# Designing a small helical binder for a Sphingomonadaceae transmembrane anchor protein

How does a helical binder grip a surface where aromatic rings lie among acidic and basic side chains? This site on a transmembrane anchor protein from Sphingomonadaceae is built from strands and loops, and it asks a partner to cover nonpolar patches while accommodating the charges beside them. Every structure here, and every gain, loss or tie, is a computational estimate rather than a measurement.

Target sequence: MQPVAAPPKVPLASEADGRTDTTRLTLAPGEGAEVKFKASKGARVVFKWSVEGGHVNYDTHADAPGISYHGYGKGQASTGEQGDLVAAFDGSHGWFWRNRSGAPVTIMLRTEGAYSEIKRVV

Starting binder, 69 residues: VDFDRAVRIIRRQLLRAHRRGVKTFQDGSQFVGRAAAALAERLGLSEADAEELRERARRMLILMLPFID

Backbone model:
Amino acid sequence: MQPVAAPPKVPLASEADGRTDTTRLTLAPGEGAEVKFKASKGARVVFKWSVEGGHVNYDTHADAPGISYHGYGKGQASTGEQGDLVAAFDGSHGWFWRNRSGAPVTIMLRTEGAYSEIKRVV
Amino acid sequence: VDFDRAVRIIRRQLLRAHRRGVKTFQDGSQFVGRAAAALAERLGLSEADAEELRERARRMLILMLPFID
């Protein structure tokens, strides 16, 4: 046991397998939000998100110190997307959504892979 | 470090940039990221404080988007 580690992104359990998370958020008309996870370069994160009550514009992207924006894909008026995100660098990766559909929407995001945390940033 | 003041400085800079065409999440992210890095350098912030400022500035951007995009 050596407690020298920085807030470890990888305690012993997470090194054995990837993790699976479900993240739910509601956006009022006009509202934007971001959900990000931390991952090392090369980590593969399988994802699927869907929208109830309308549609969203989205931007799948990443950032890190010195890298203000790296795009994986974006689109408009979508009710859901799925795919594999392969982390291009060590940093924060994830999704920005903006609700322009005129009514509240609920987004359900499922992620699976070798990441150390996932949270709604906004 | 007064992070609230630092973020207000960056927000003001973002609003000026908006008048000149910065409107999208991508453009805003690039702008705010550069502005936060520049301010952290000018203030001599530690690596940890610079990262905190960067994160706060990103949250500010997302909250501002209904008003600039």

The binder meets the target with its second and third helices and its tail. Each mutant is made from, and compared with, the best design so far, called the reference.

## G33→D

What happens when glycine in the binder's second helix becomes aspartate?

Result: The mutant ranks worse. G33 only grazes target S68, whereas D33 packs against it and forms a hydrogen bond. However, binder F25 loses target D59, binder S29 loses target Y69, and binder R58 loses its salt bridge to target E34. The new bond seems to cost more than it brings.

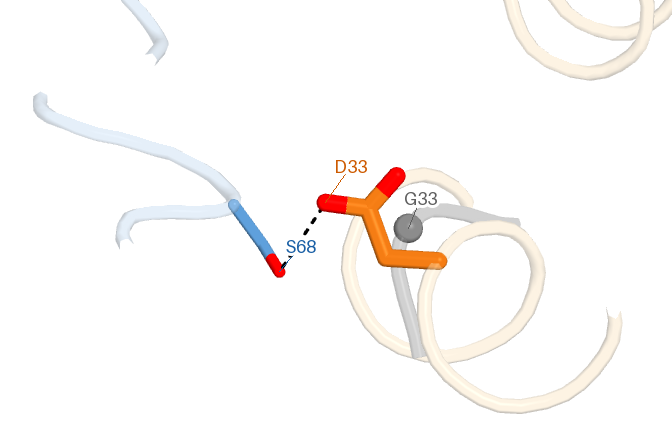
G33→D beside target S68, with the old side chain gray, the new one orange and target residues blue. Here and below, any dashes link polar atoms that lie close in one sampled model; the text counts only contacts that most of the models share.

## E51→D + R58→E

Can the third helix take a shorter acid at 51 and a reversed charge at 58?

Result: This is a far poorer predicted binder, with no reliable pose. Binder R58 forms salt bridges with target E34 and D63 and a hydrogen bond with H61, while binder E51 only brushes target P65. A glutamate facing two acids is the likely problem, although the changes are not tested separately.

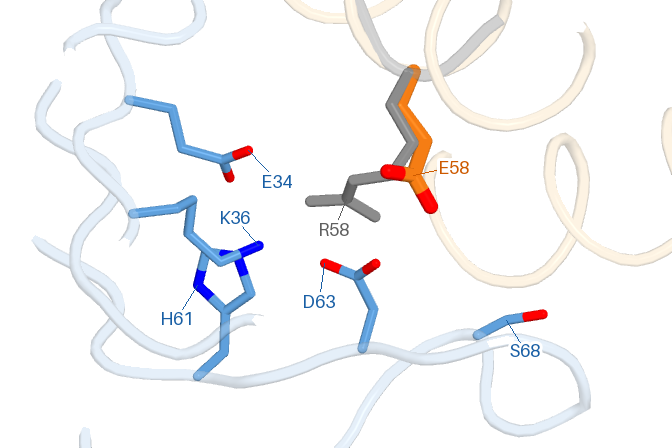
R58→E laid onto the reference's pose, near target E34, K36, H61 and D63.

## E51→D + R54→N

How does that shorter acid fare alongside asparagine at 54?

Result: The pair ranks worse. Binder R54 forms a salt bridge with target D63 and lies against the target's loop residues A64 and P65. The shorter, neutral N54 hardly reaches D63, while position 51 remains marginal. Lost charge and reach plausibly explain the decline.

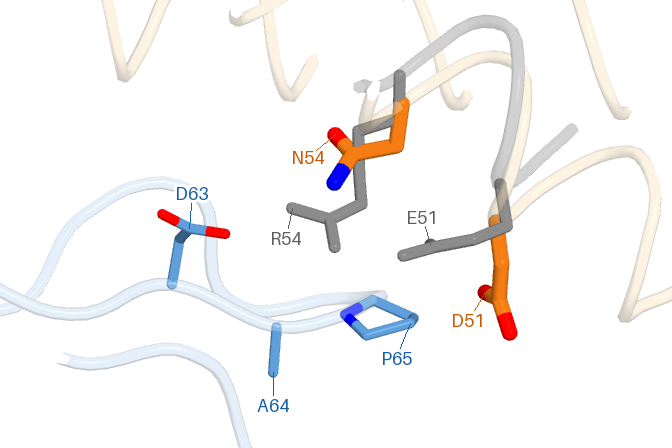
R54→N + E51→D near target D63, A64 and P65.

## F25→N + R58→T

What if two large side chains become small and polar?

Result: The mutant ranks far worse and has no dependable placement. Binder F25, in the second helix, rests on target D59, H61, Y69 and F96. Asparagine lacks its broad ring, and threonine lacks the positive charge that binder R58 offers the target's acids. Either loss could be responsible.

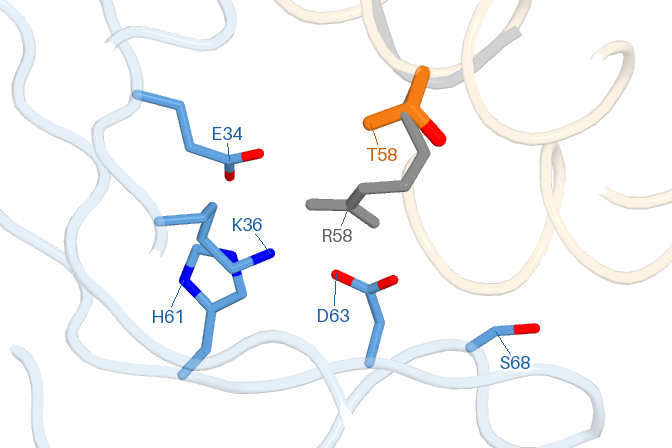
R58→T laid onto the reference's pose, near target E34, K36, H61 and D63.

## F25→W

How does a larger ring fare at 25?

Result: Tryptophan makes a far poorer predicted binder. It retains phenylalanine's contacts with target D59, H61 and F96 but loses Y69. The bulkier ring may sit less comfortably among these residues.

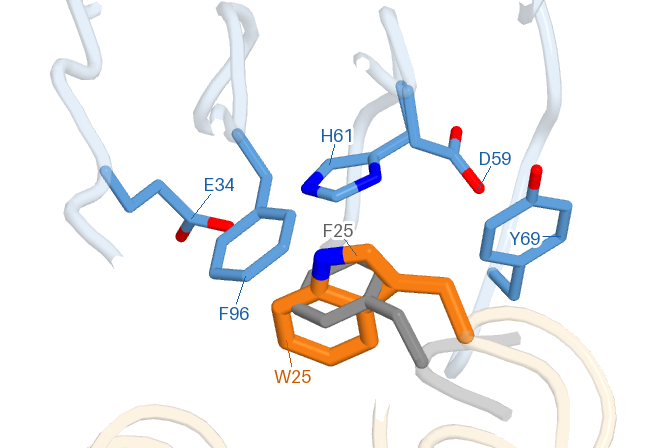
F25→W among target D59, H61, Y69 and F96.

## S29→M

What does methionine do one helical turn further on?

Result: The mutant is a better predicted binder and becomes the reference. Both serine and methionine touch target Y69, but a long, flexible, sulfur-containing chain probably covers an aromatic ring more fully. Binder I62 also gains a backbone hydrogen bond to target R98, while binder R59 loses target V121.

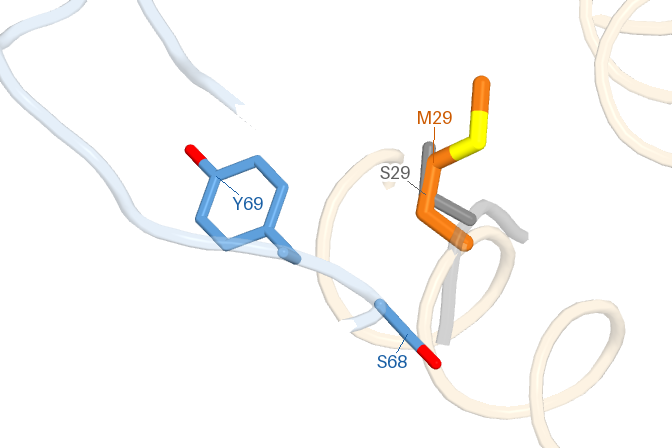
S29→M beside target S68 and Y69.

## L63→F + D69→E

What follows from a ring at 63 and a longer acid at the tail's end?

Result: Together they rank worse. Binder L63, in the third helix, packs on target V122, which F63 scarcely touches. Binder E69 keeps aspartate's salt bridges to target R98 and R100 but no longer packs on R98, and binder I62 loses its backbone bond there. Looser packing may be the cause.

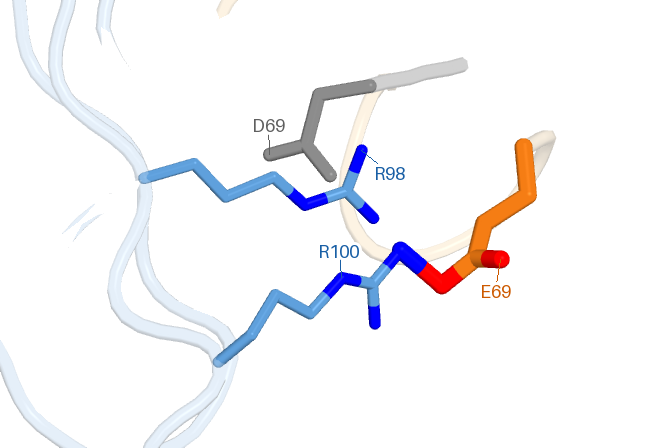
D69→E near target R98 and R100, with the old binder laid onto the new pose.

## R59→E + D69→E

How does glutamate behave at both 59 and 69?

Result: Predicted binding is poorer. Binder E59, in the third helix, keeps arginine's contact with target V122 and adds V121. Binder E69 trades the salt bridges with target R98 and R100 for one with K74. That exchange may be unfavorable, but neither change can be blamed alone.

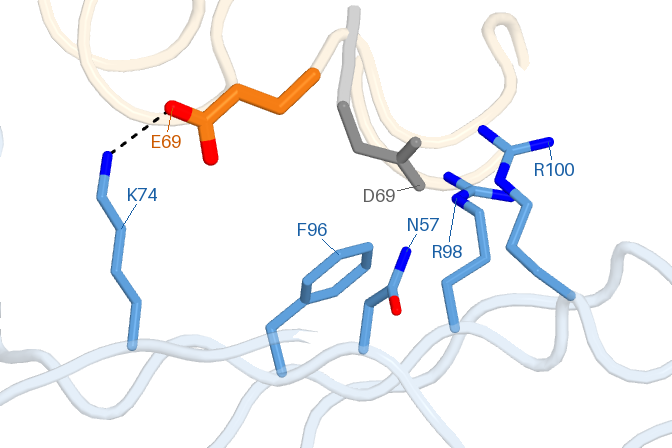
D69→E with target K74, R98 and R100.

## M29→I + D69→E

What about a branched side chain at 29, paired with the longer terminal acid?

Result: This combination ranks far worse. Isoleucine barely reaches target Y69, where methionine packs. Binder E69 makes backbone hydrogen bonds with target N57 and R100, but has no salt bridges and approaches the like-charged target D59. Binder R54 also leaves target A64 and P65, suggesting a widespread disturbance.

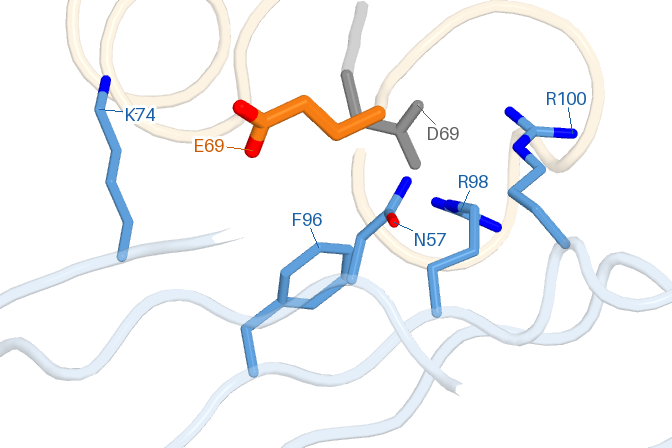
D69→E with target N57, R98 and R100.

## G33→F

Does an aromatic side chain suit position 33?

Result: The mutant is a poorer predicted binder. F33 packs on target D63 and S68, but binder M29 loses target Y69 and binder R54 loses its salt bridge to target D63. As with aspartate, adding a side chain here seems to displace useful contacts nearby.

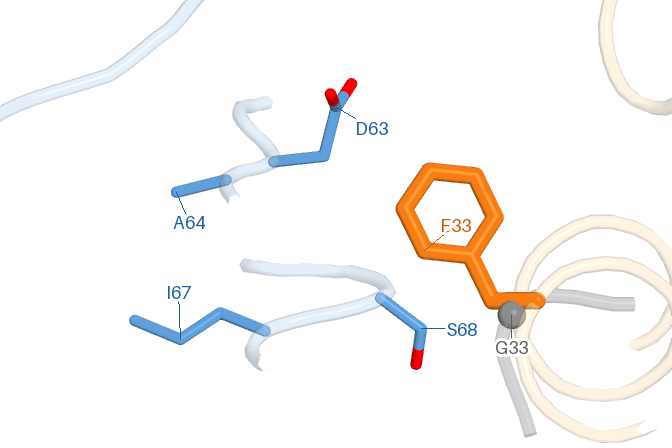
G33→F near target D63, A64, I67 and S68.

## M29→L

Can leucine stand in for methionine?

Result: It ranks far worse. L29 still touches target Y69, but binder I62 loses its backbone bond to target R98, and binder D69 swaps its salt bridge with target R100 for a backbone bond. Branching may alter how the helix sits, although the local contacts do not explain so large a drop.

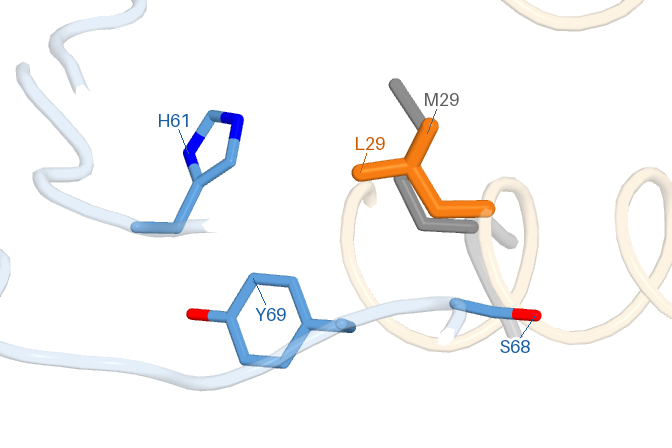
M29→L beside target H61, S68 and Y69.

## Q26→R + E55→Q

What comes of adding a positive charge to the second helix and removing a negative one from the third?

Result: The mutant ranks better and is the new reference. Binder R26 packs on target Y69, as glutamine did. E55 had no stable contact, but Q55 hydrogen-bonds to target D63; an amide can donate a bond where an acid would be repelled. Binder R54 also gains a bond to the target's A64 backbone, and binder L65 reaches target G30. The credit belongs to the pair.

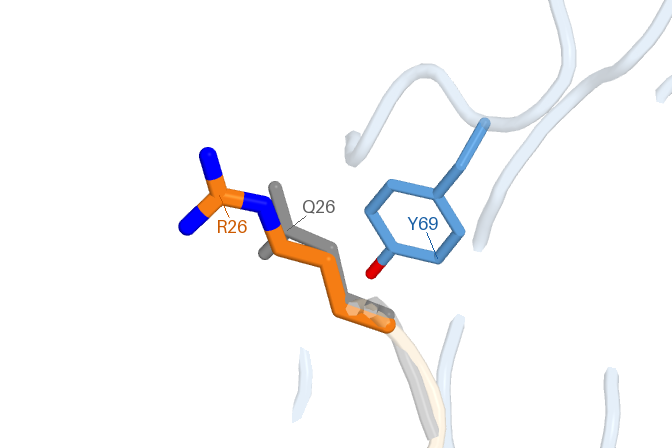
Q26→R beside target Y69.

## M29→E

Is a charged side chain of similar length interchangeable with methionine?

Result: Glutamate gives a far poorer predicted binder, with no trustworthy pose. Methionine lies against target Y69, and a carboxylate in its place would probably be costly to shield from water.

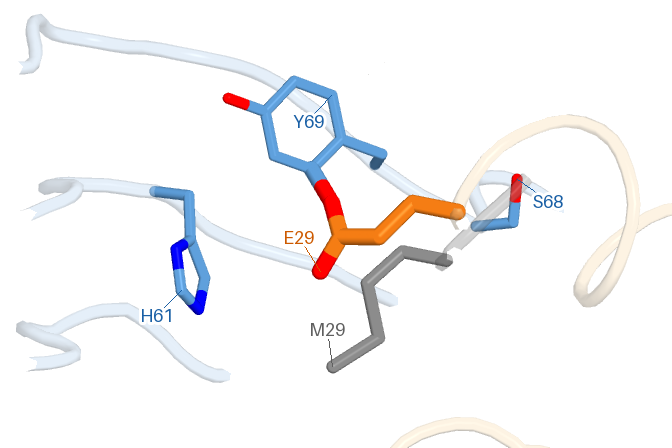
M29→E near target H61, S68 and Y69.

## R54→S

What happens with serine at 54?

Result: The design ranks far worse. Serine makes no lasting contact, giving up arginine's salt bridge to target D63, its bond to the A64 backbone and its packing on A64 and P65. Binder R58 also loses its salt bridge to target E34. This agrees with the asparagine mutant: length and positive charge appear to matter here.

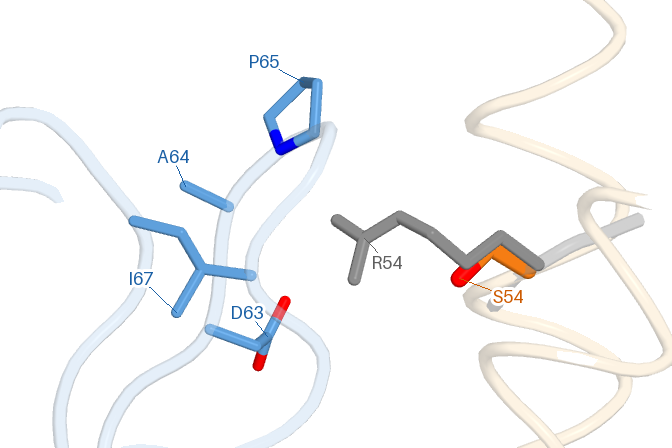
R54→S near target D63, A64, P65 and I67.

## E51→I

How does a nonpolar residue fare at the edge of the interface?

Result: Predicted binding is far poorer. E51 only skims target P65, and isoleucine makes no steady contact. Binder R54 loses P65 too, and binder Q55 loses its bond to target D63. Glutamate may help position these neighbors, since its own contact cannot account for the effect.

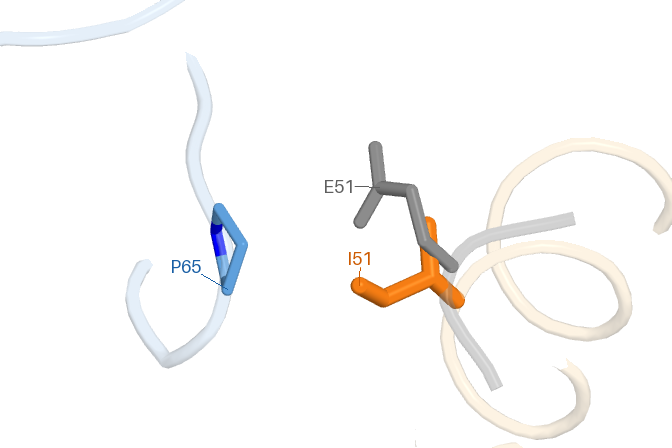
E51→I beside target P65.

## M64→N

What does asparagine do in the loop after the third helix?

Result: The mutant ranks about the same, so the reference stays. Binder M64 bonds to target R98 through the backbone, while N64 has no stable contact. Binder P66 and I68 gain backbone bonds to target R100 and R98 respectively as other contacts lapse, so the tail seems able to compensate.

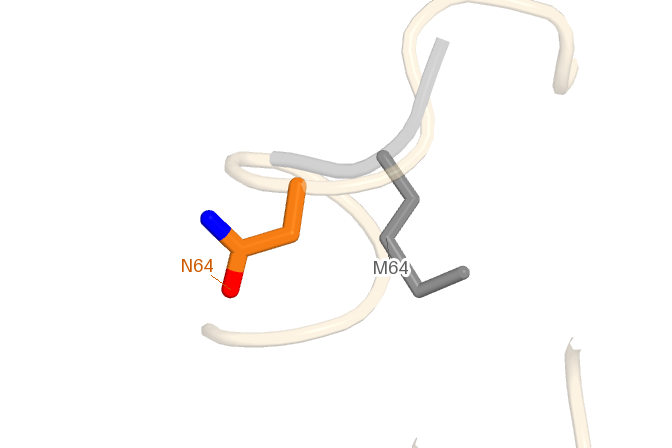
M64→N, with no target residue close enough to be drawn.

## I62→D

Can an acid replace isoleucine in the third helix?

Result: Aspartate makes a poorer predicted binder. I62 packs on target E34, F96 and V122. D62 keeps the first two and the backbone bond to target R98, but loses V122 and puts a negative charge beside E34. Repulsion and reduced nonpolar coverage probably both contribute.

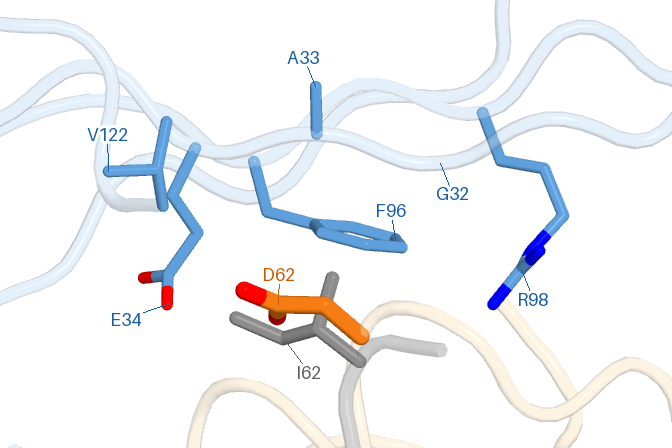
I62→D among target E34, F96, R98 and V122.

## F25→W, with M29, R26 and Q55 present

How does tryptophan fare among these altered neighbors?

Result: It ranks worse. This time W25 keeps all of phenylalanine's partners, target D59, H61, Y69 and F96, so the contacts do not explain the decline. Both tryptophan mutants are consistent with a site better shaped for the smaller ring.

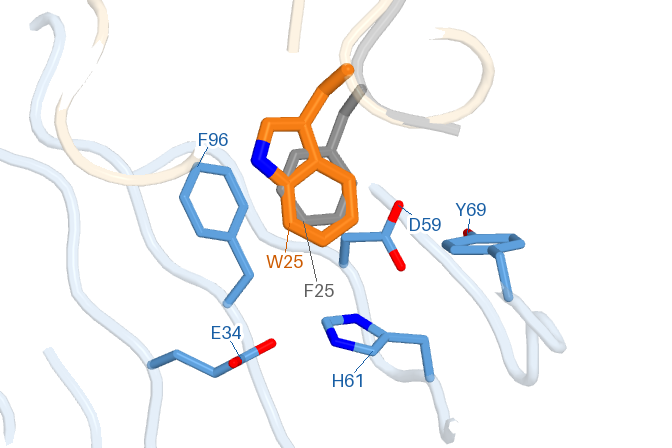
F25→W among target D59, H61, Y69 and F96.

## R59→K

Does it matter which basic residue occupies 59?

Result: The ranking is essentially unchanged, and the reference stays. Lysine packs on target V122 just as arginine does, probably through the hydrocarbon stretch they share.

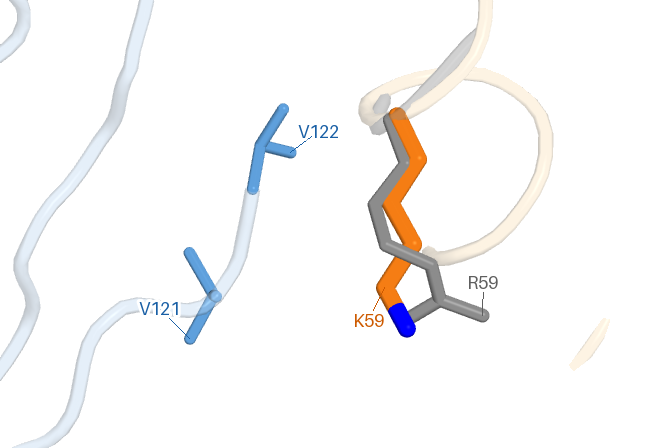
R59→K beside target V121 and V122.

## What does this target want from a binder?

The best design carries S29→M + Q26→R + E55→Q. It ranks far better than the start, and its interface is predicted with confidence.

Final sequence: VDFDRAVRIIRRQLLRAHRRGVKTFRDGMQFVGRAAAALAERLGLSEADAEELRQRARRMLILMLPFID

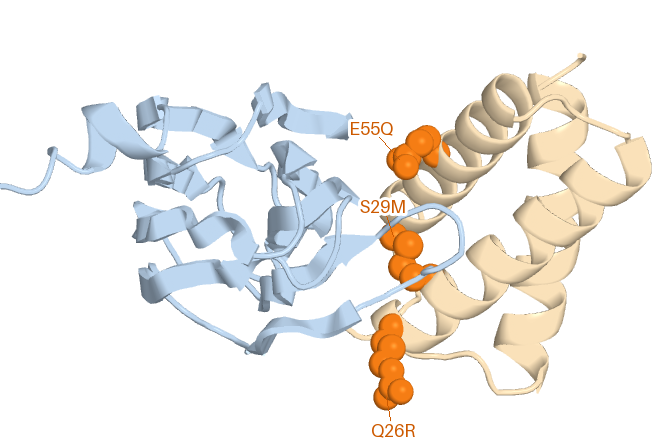
The final complex, with the target pale blue, the binder pale orange and side chains that differ from the start as orange spheres.

On the binder's second helix, the predictions favor phenylalanine at 25 against target H61, Y69 and F96, and flexible, unbranched methionine at 29 against Y69. Glycine is preferred at 33.

On the third helix, they favor arginines at 54 and 58 facing target D63, with 58 also reaching target E34. Glutamine at 55 is favored together with arginine at 26. Isoleucine at 62 and leucine at 63 cover target V122. In the tail, backbone bonds and binder D69 engage the target's R98 and R100. Lysine is tolerated at binder position 59, and asparagine at 64.

The predictions argue against tryptophan at 25, branched or acidic residues at 29, added bulk at 33, isoleucine at 51, short side chains at 54, and acids facing target E34 or D63. Every mutant with glutamate at 69 also ranks worse, though each carries another change. Throughout, a new contact is a poor guide unless the surrounding contacts are weighed with it.